A nanobody against a Burkholderiales antibiotic biosynthesis monooxygenase

Target sequence: MQYTVALQDFPEIPADVRQQAERRYGKTLEKALGGADEVGIAYRAWTNAEDSSEDELSADDRTQALRWQKAAMKAQTEGFNGLGEAPEAYFEIKLVR

Starting nanobody sequence: EVQLVESGGGLVQPGGSLRLSCAASGFTLNIFSWIGWVRRAPGKGEELVARVNIGLGYTSYADSVKGRFTISADISKNTAYLQMNSLRVEDTAVYYCAKLRGRDGDIEEGVLYWGQGTLVTVSS

The predicted pose of the binder on its target:
Amino acid sequence: MQYTVALQDFPEIPADVRQQAERRYGKTLEKALGGADEVGIAYRAWTNAEDSSEDELSADDRTQALRWQKAAMKAQTEGFNGLGEAPEAYFEIKLVR
Amino acid sequence: EVQLVESGGGLVQPGGSLRLSCAASGFTLNIFSWIGWVRRAPGKGEELVARVNIGLGYTSYADSVKGRFTISADISKNTAYLQMNSLRVEDTAVYYCAKLRGRDGDIEEGVLYWGQGTLVTVSS
Repeated sequence: MQYTVALQDFPEIPADVRQQAERRYGKTLEKALGGADEVGIAYRAWTNAEDSSEDELSADDRTQALRWQKAAMKAQTEGFNGLGEAPEAYFEIKLVR
Repeated sequence: EVQLVESGGGLVQPGGSLRLSCAASGFTLNIFSWIGWVRRAPGKGEELVARVNIGLGYTSYADSVKGRFTISADISKNTAYLQMNSLRVEDTAVYYCAKLRGRDGDIEEGVLYWGQGTLVTVSS
């Protein structure tokens, strides 16, 4: 399963700097989660969890969503490393089939 | 039955403060949740004034309220909050708590559950 990473809402950023941040984000996710397929699995579980209450979430989805949350926090830190302040900026994941 | 019940609205003078609460029942707020506050002013449409993702710590505010309003949530109490400071007459509106779908805060497609609303009136 493939995915793309896009840095959104970061003002006035050169394209090569943005692409390097996106690569740091993606590589950090893959290291934390165990590969590109695992990134896709965990992210899908996270999006399912965003739409559900905890009572409705399967045990497998809950486990994977928690793995995503921890990996994403670390990936945000590494992706933004060396960049200026942009409080509304974020990394967007899109799954590609 | 899913419910979001707001409280804490009322009449306040300009420059004053209010803290709105939103108690959830029929579902459980969790670290994966996106929660927001939407307001409807008399004669105007809906405005998403604040949102948060609890687990990721992301917040976003409408330009009209930045620096004055703070959104938060307490999962252990199944409750979200909106702290409103330096209130202005134009903040007068019915305020709705909302459970949102994902990061996209588009009111049209982005609200999973709506609250019943609480009236805030800012007047001299």

The site on the monooxygenase was mostly helical. It offered hydrophobic side chains (W46, A49, L57, A65, L66 and M73), an acidic stretch (E50, D51 and E54) and the amides of Q69 and Q76, along with E88 in a loop and Y90 on a strand.

The nanobody's 124 residues are numbered sequentially here, not by an antibody scheme. In CDR1, the first of its three binding loops, F32 lay among the target's hydrophobic residues and W34 hydrogen-bonded to target E50. In CDR2, L56 rested against target W46, Q69 and M73. CDR3 reached target E50, D51 and Y90, and framework residue K66 formed a salt bridge with target E88.

Each mutant was made from the best nanobody so far, called the baseline, and compared with it. All structures and binding effects were computed, so experiments might show something different.

1. Relative to the starting design, I31V with Y58H was predicted to favor complex formation. In CDR1, the shorter V31 kept contact with target Q69 but lost L66. In CDR2, H58 retained the tyrosine's hydrogen bond to target Q76 and its packing against Y90, while the backbone of framework Y61 gained a hydrogen bond to target E88. The smaller side chains may have let the nanobody settle more comfortably, though neither could be credited alone. Both mutations entered the baseline.

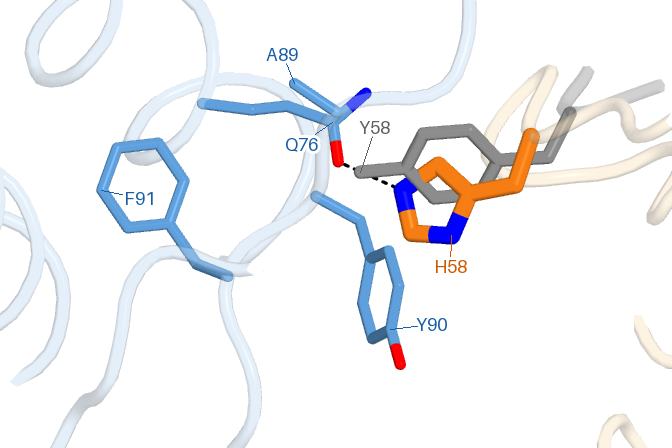
Y58H near target Q76, A89, Y90 and F91, with the old side chain in gray, the new one in orange and target residues in blue. Throughout, dashed lines are the polar contacts of just the one model drawn; only those that persist from model to model count as bonds in the text.

2. Engineered into the baseline, L56I and R101E greatly loosened predicted binding. L56 had contacted target W46, Q69 and M73, with a backbone hydrogen bond to Q76, and R101 in CDR3 had hydrogen-bonded to the backbone of target D51. The mutant could not be placed reliably on the target. Isoleucine branches closer to the backbone and may have fitted poorly, while glutamate may have been repelled by the acidic stretch. Neither was kept.

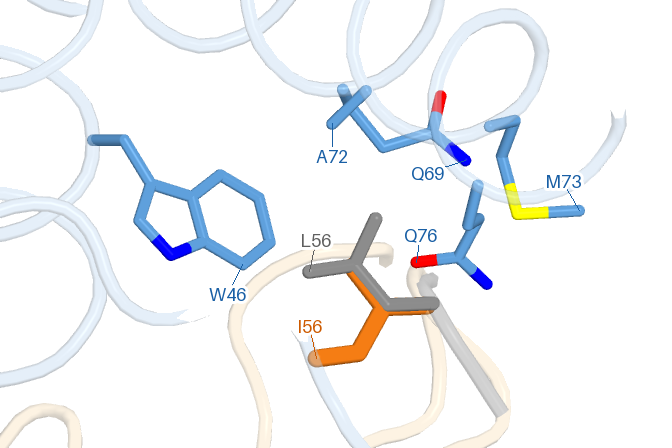
L56I overlaid on the baseline pose, among target W46, Q69, A72, M73 and Q76.

3. V31Y with H58A pushed predicted binding downward. V31 had touched target Q69, and H58 had engaged target Q76 and Y90. The mutant's position was uncertain, but alanine has neither a ring for packing nor a polar side chain for hydrogen bonding, and tyrosine may have crowded position 31. The baseline stood.

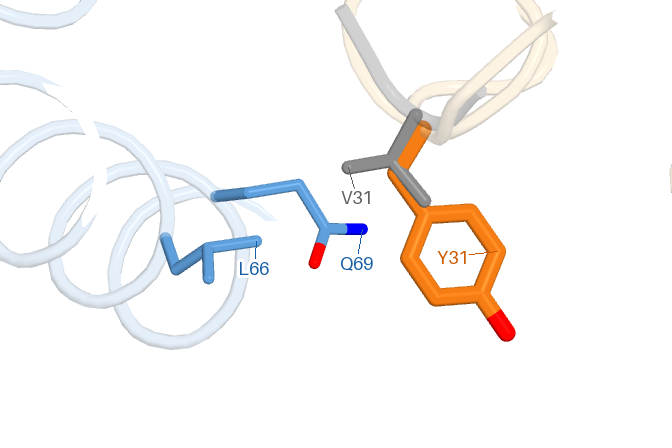
V31Y overlaid on the baseline pose, beside target L66 and Q69.

4. For V31L with R103F, the prediction was sharply reduced binding. In the baseline, V31 met target Q69 and R103 in CDR3 lay against target Y90. Phenylalanine can in principle stack with tyrosine, yet no dependable complex emerged. Losing a positive charge near an acidic target or reshaping residue 31 could have been responsible, and both mutations were dropped.

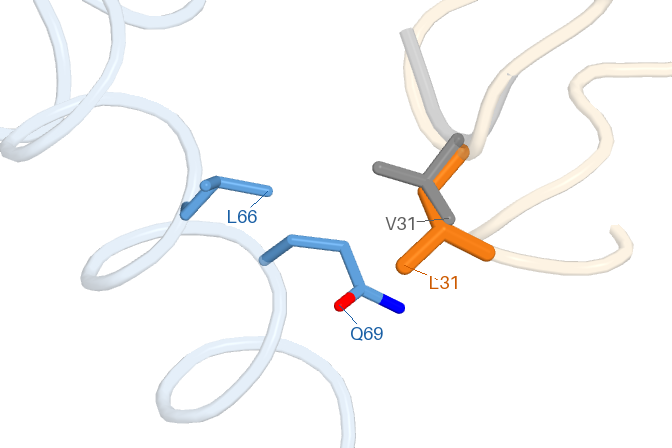
V31L superimposed on the baseline pose, with target L66 and Q69.

5. The W34R and R103V mutant was a weaker predicted binder than the baseline. R34 still touched target E50 but lost the tryptophan's hydrogen bond and formed no salt bridge, a reminder that nearby opposite charges do not always pair. V103 lost target Y90 and found no steady replacement. Binder F27 gained contacts with target D51, S52 and S53, but binder N53 left target W46, and G55 lost its backbone hydrogen bond to target Q69. The gains in CDR1 apparently did not cover the losses, and the mutant was set aside.

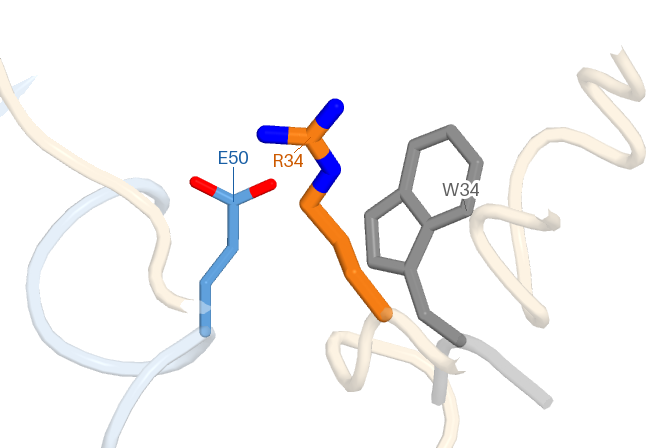
W34R beside target E50.

6. Compared with the baseline, L56K with R101Y was predicted to strongly disfavor complex formation. No trustworthy pose was found. Lysine would have brought a charge to the place where L56 met the largely nonpolar target W46 and M73, while tyrosine removed the positive charge of R101 beside target D51. Either could have been costly, and neither was retained.

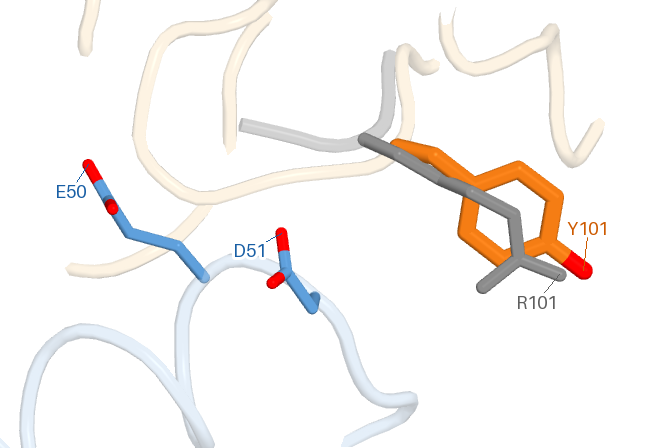
R101Y overlaid on the baseline pose, near target E50 and D51.

7. Introduced together, N30K and N53R loosened modelled binding severely. N30 in CDR1 had only grazed target E54, and N53 in CDR2 had leaned on target W46. Added positive charge might seem to suit this site, but the mutant had no well-defined bound position. Arginine may have been too large for the space beside the target tryptophan, although the lysine's share was unknown. The baseline was unchanged.

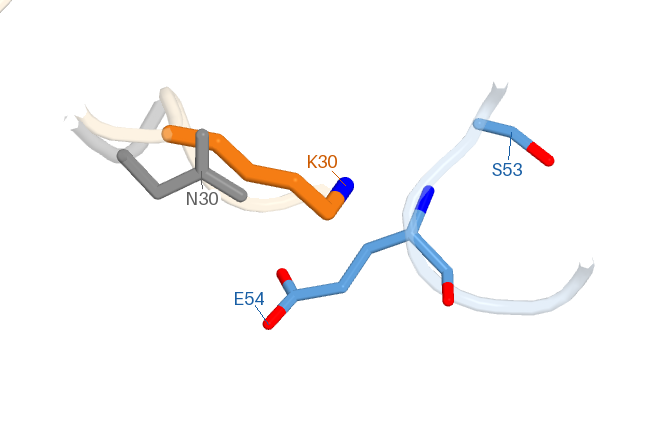
N30K superimposed on the baseline pose, beside target S53 and E54.

8. N53Q with E109R pushed predicted binding upward. Q53 kept the contact with target W46, offering the same neutral amide on a side chain one carbon longer. Position 109 in CDR3 had no lasting target contact before or after. Reversing its charge may have improved long-range attraction to the acidic site, or glutamine may have fitted better, but the contacts did not settle the matter. Both mutations were carried forward.

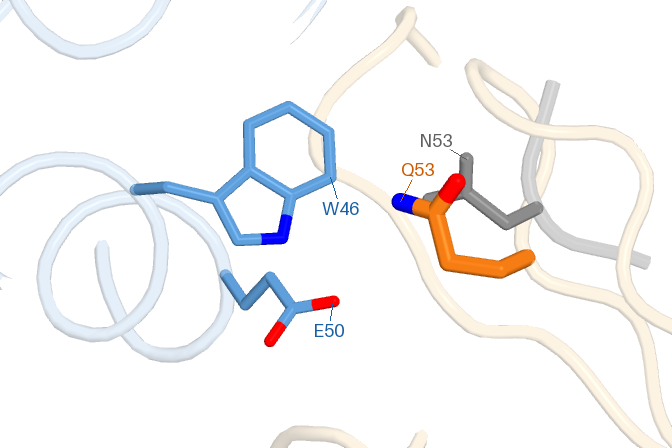
N53Q beside target W46 and E50.

9. The prediction for H58Y with L112E was a large reduction in binding. H58 had hydrogen-bonded to target Q76 and packed against Y90, while L112 in CDR3 had brushed target D51. The mutant could not be positioned with confidence. Tyrosine at 58 had made similar contacts in the starting design, so the new carboxylate near target D51 seemed the likelier cause. The pair was discarded.

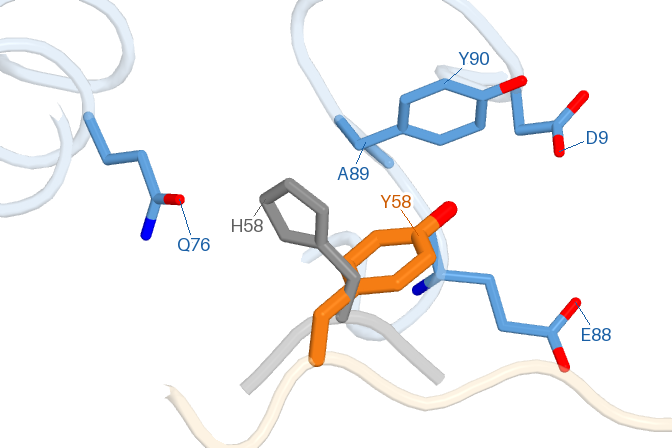
H58Y overlaid on the baseline pose, with target D9, Q76, E88, A89 and Y90.

10. The mutant carrying L56F and G102D was expected to be a far weaker binder than the baseline. L56 had nestled among target W46, Q69 and M73, and G102 in CDR3 had lain just within reach of target E50 and D51. With no reliable pose to inspect, plausible causes were a ring too bulky for the leucine's place and an aspartate facing two acids. Neither mutation was adopted.

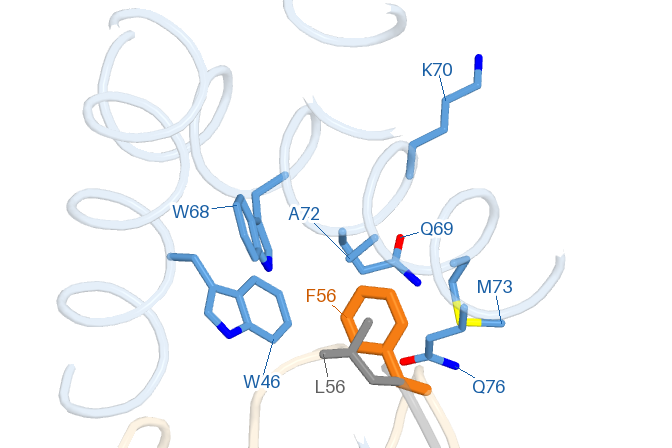
L56F overlaid on the baseline pose, among target W46, W68, Q69, K70, A72, M73 and Q76.

11. Relative to the baseline, L112E alone was predicted to disfavor complex formation heavily. The leucine had made only glancing contact with target D51, yet replacing it left no convincing complex. Charge repulsion was a reasonable inference, as was a disturbance of the CDR3 loop. This mutation was rejected, and its effect was large enough to account for mutant 9 without any harm from H58Y.

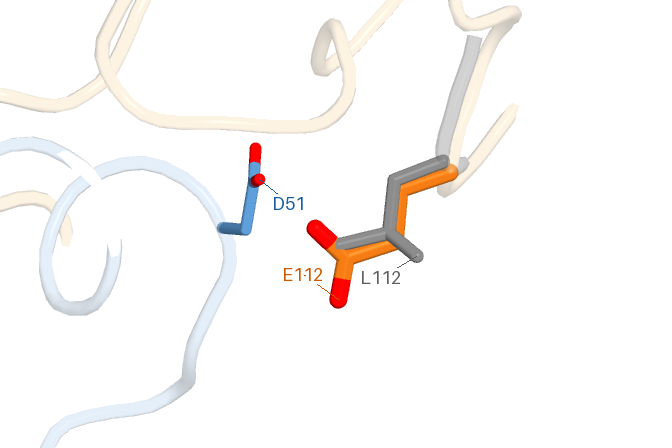
L112E superimposed on the baseline pose, beside target D51.

12. Built into the baseline, W34K and Q53K loosened computed binding. K34 hydrogen-bonded to the backbone of target E50 but lacked the tryptophan's packing, and K53 gave up target W46 for a faint contact with E50. Binder L56 also lost target W46, while R103 traded target Y90 for a salt bridge with D51. The new salt bridge apparently could not make up for the lost packing, and the baseline stayed.

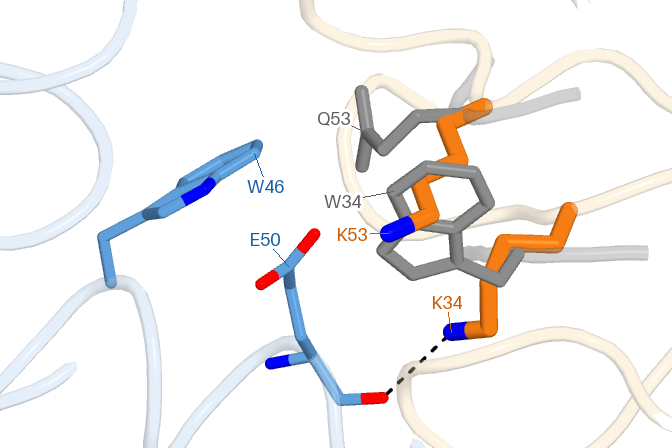
W34K and Q53K with target W46 and E50.

13. L56Y with R103V pushed predicted binding steeply downward. The mutations replaced the leucine against target W46, Q69 and M73 and the arginine against target Y90, and the bound arrangement became uncertain. Mutant 5 had kept a pose despite R103V, which cast some suspicion on the bulky tyrosine, although the backgrounds differed. Both were dropped.

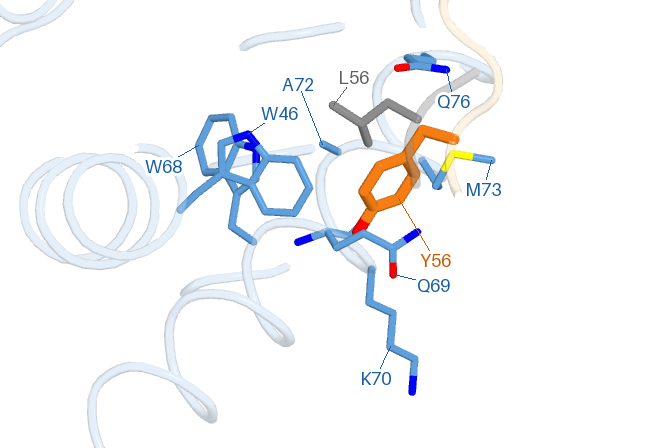
L56Y overlaid on the baseline pose, among target W46, W68, Q69, K70, A72, M73 and Q76.

14. For R103K alone, the prediction was greatly reduced binding. R103 had packed against target Y90, and the lysine mutant had no dependable pose despite keeping the charge. This suggested that arginine's flat guanidinium group mattered, though the contacts did not explain why mutant 5, with valine here, had suffered less. Arginine was retained.

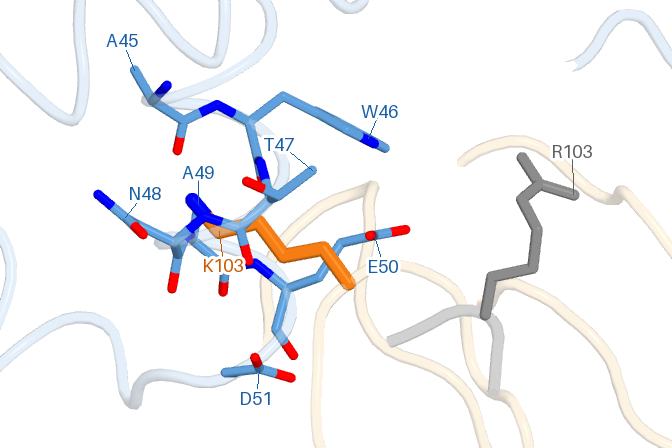
R103K overlaid on the baseline pose, beside target A45, W46, T47, N48, A49, E50 and D51.

15. The H58S and R101K mutant was a much weaker predicted binder than the baseline. H58 had engaged target Q76 and Y90, whereas R101 by now only skimmed target D51. The new contacts could not be established. Serine, like alanine earlier, removed the ring at 58, and lysine may have lacked some loop-shaping role of R101. Neither was carried forward.

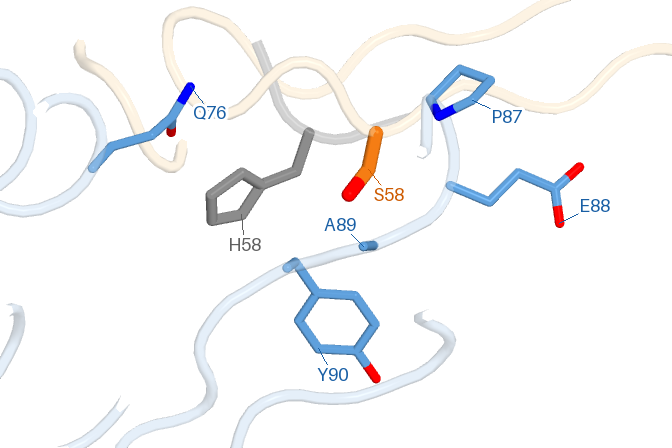
H58S near target Q76, P87, E88, A89 and Y90.

16. Against the baseline, L100F was predicted to strongly favor complex formation. L100 in CDR3 had scarcely reached target E50, and F100 made no persistent target contact at all. However, binder R103 left target Y90, packed against T47 and E50, and gained a backbone hydrogen bond to D51. Binder W34 lost its packing against target E50 but kept the hydrogen bond. The phenylalanine probably acted indirectly, reshaping CDR3 so that its arginine met the acidic stretch. L100F joined the baseline.

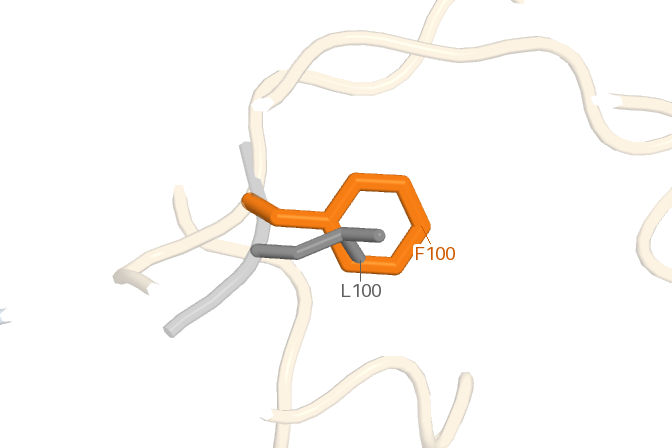
L100F, with no target residue close enough to be drawn.

17. Engineered into this baseline, F32W and R101E drastically loosened predicted binding. F32 had fitted among target W46, A49, L57, A65 and L66, and R101 had lightly touched target E50 and D51. No credible pose remained. Tryptophan may have overfilled the hydrophobic pocket, and glutamate again brought negative charge toward the acids, as in mutant 2. Both were rejected.

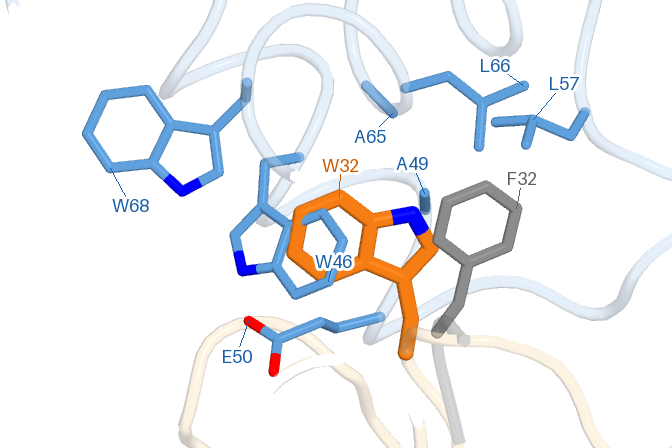
F32W overlaid on the baseline pose, among target W46, A49, E50, L57, A65, L66 and W68.

18. G55T with G102A pushed computed binding far downward. The backbone of G55 in CDR2 had hydrogen-bonded to target Q69, and G102 had sat at the edge of target E50 and D51. The mutant's placement was unresolved. Glycine permits close approaches and backbone angles that other residues resist, so either added side chain may have strained its loop. The baseline was kept.

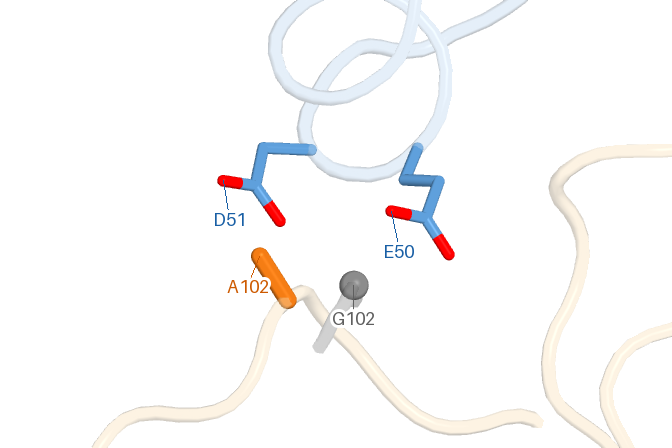
G102A superimposed on the baseline pose, beside target E50 and D51.

The best design overall was mutant 16, which carried I31V, N53Q, Y58H, L100F and E109R. It had a confidently modelled interface and was predicted to bind far better than the starting nanobody.

Final sequence: EVQLVESGGGLVQPGGSLRLSCAASGFTLNVFSWIGWVRRAPGKGEELVARVQIGLGHTSYADSVKGRFTISADISKNTAYLQMNSLRVEDTAVYYCAKFRGRDGDIERGVLYWGQGTLVTVSS

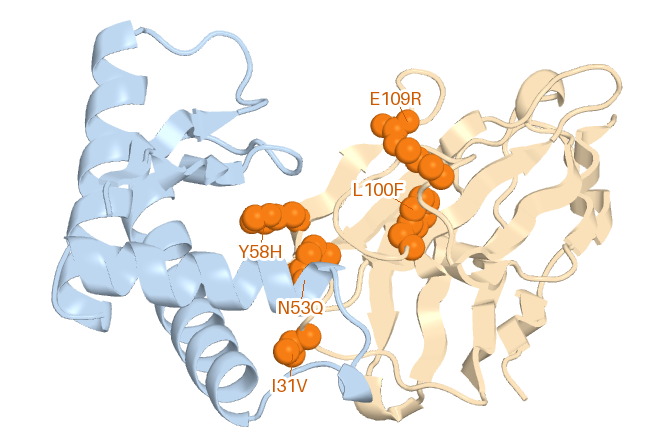
The whole final complex, with the target in pale blue, the binder in pale orange and side chains that differ from the start as orange spheres.

Against this target, the predictions favored closely fitted hydrophobic side chains around target W46. Binder F32 occupied the pocket completed by target A49, L57, A65 and L66, binder L56 lay toward target Q69 and M73, and a neutral Q53 also touched the tryptophan. Every mutant that replaced F32 or L56 fared much worse, although each carried a second mutation.

Around that core, the favored design used binder W34 to hydrogen-bond with target E50, N30 to hydrogen-bond with target E54, and the G55 backbone to reach target Q69. It also placed a histidine ring at 58 against target Y90, and framework Y61 and K66 against target E88. In CDR3, the predictions favored arginine at 103, which ended in a salt bridge with target D51, and phenylalanine at 100, apparently as support for the loop.

The predictions argued against acidic residues near target E50 and D51, most clearly at binder position 112 and more tentatively at 101 and 102. Paired mutations also cautioned against removing the ring at 58 or replacing the glycines at 55 and 102. Positive charge was no general remedy: it was part of a favored pair at 109, but mutants with lysine or arginine at 34 or 53, or lysine at 56 or 103, were all predicted to bind more weakly.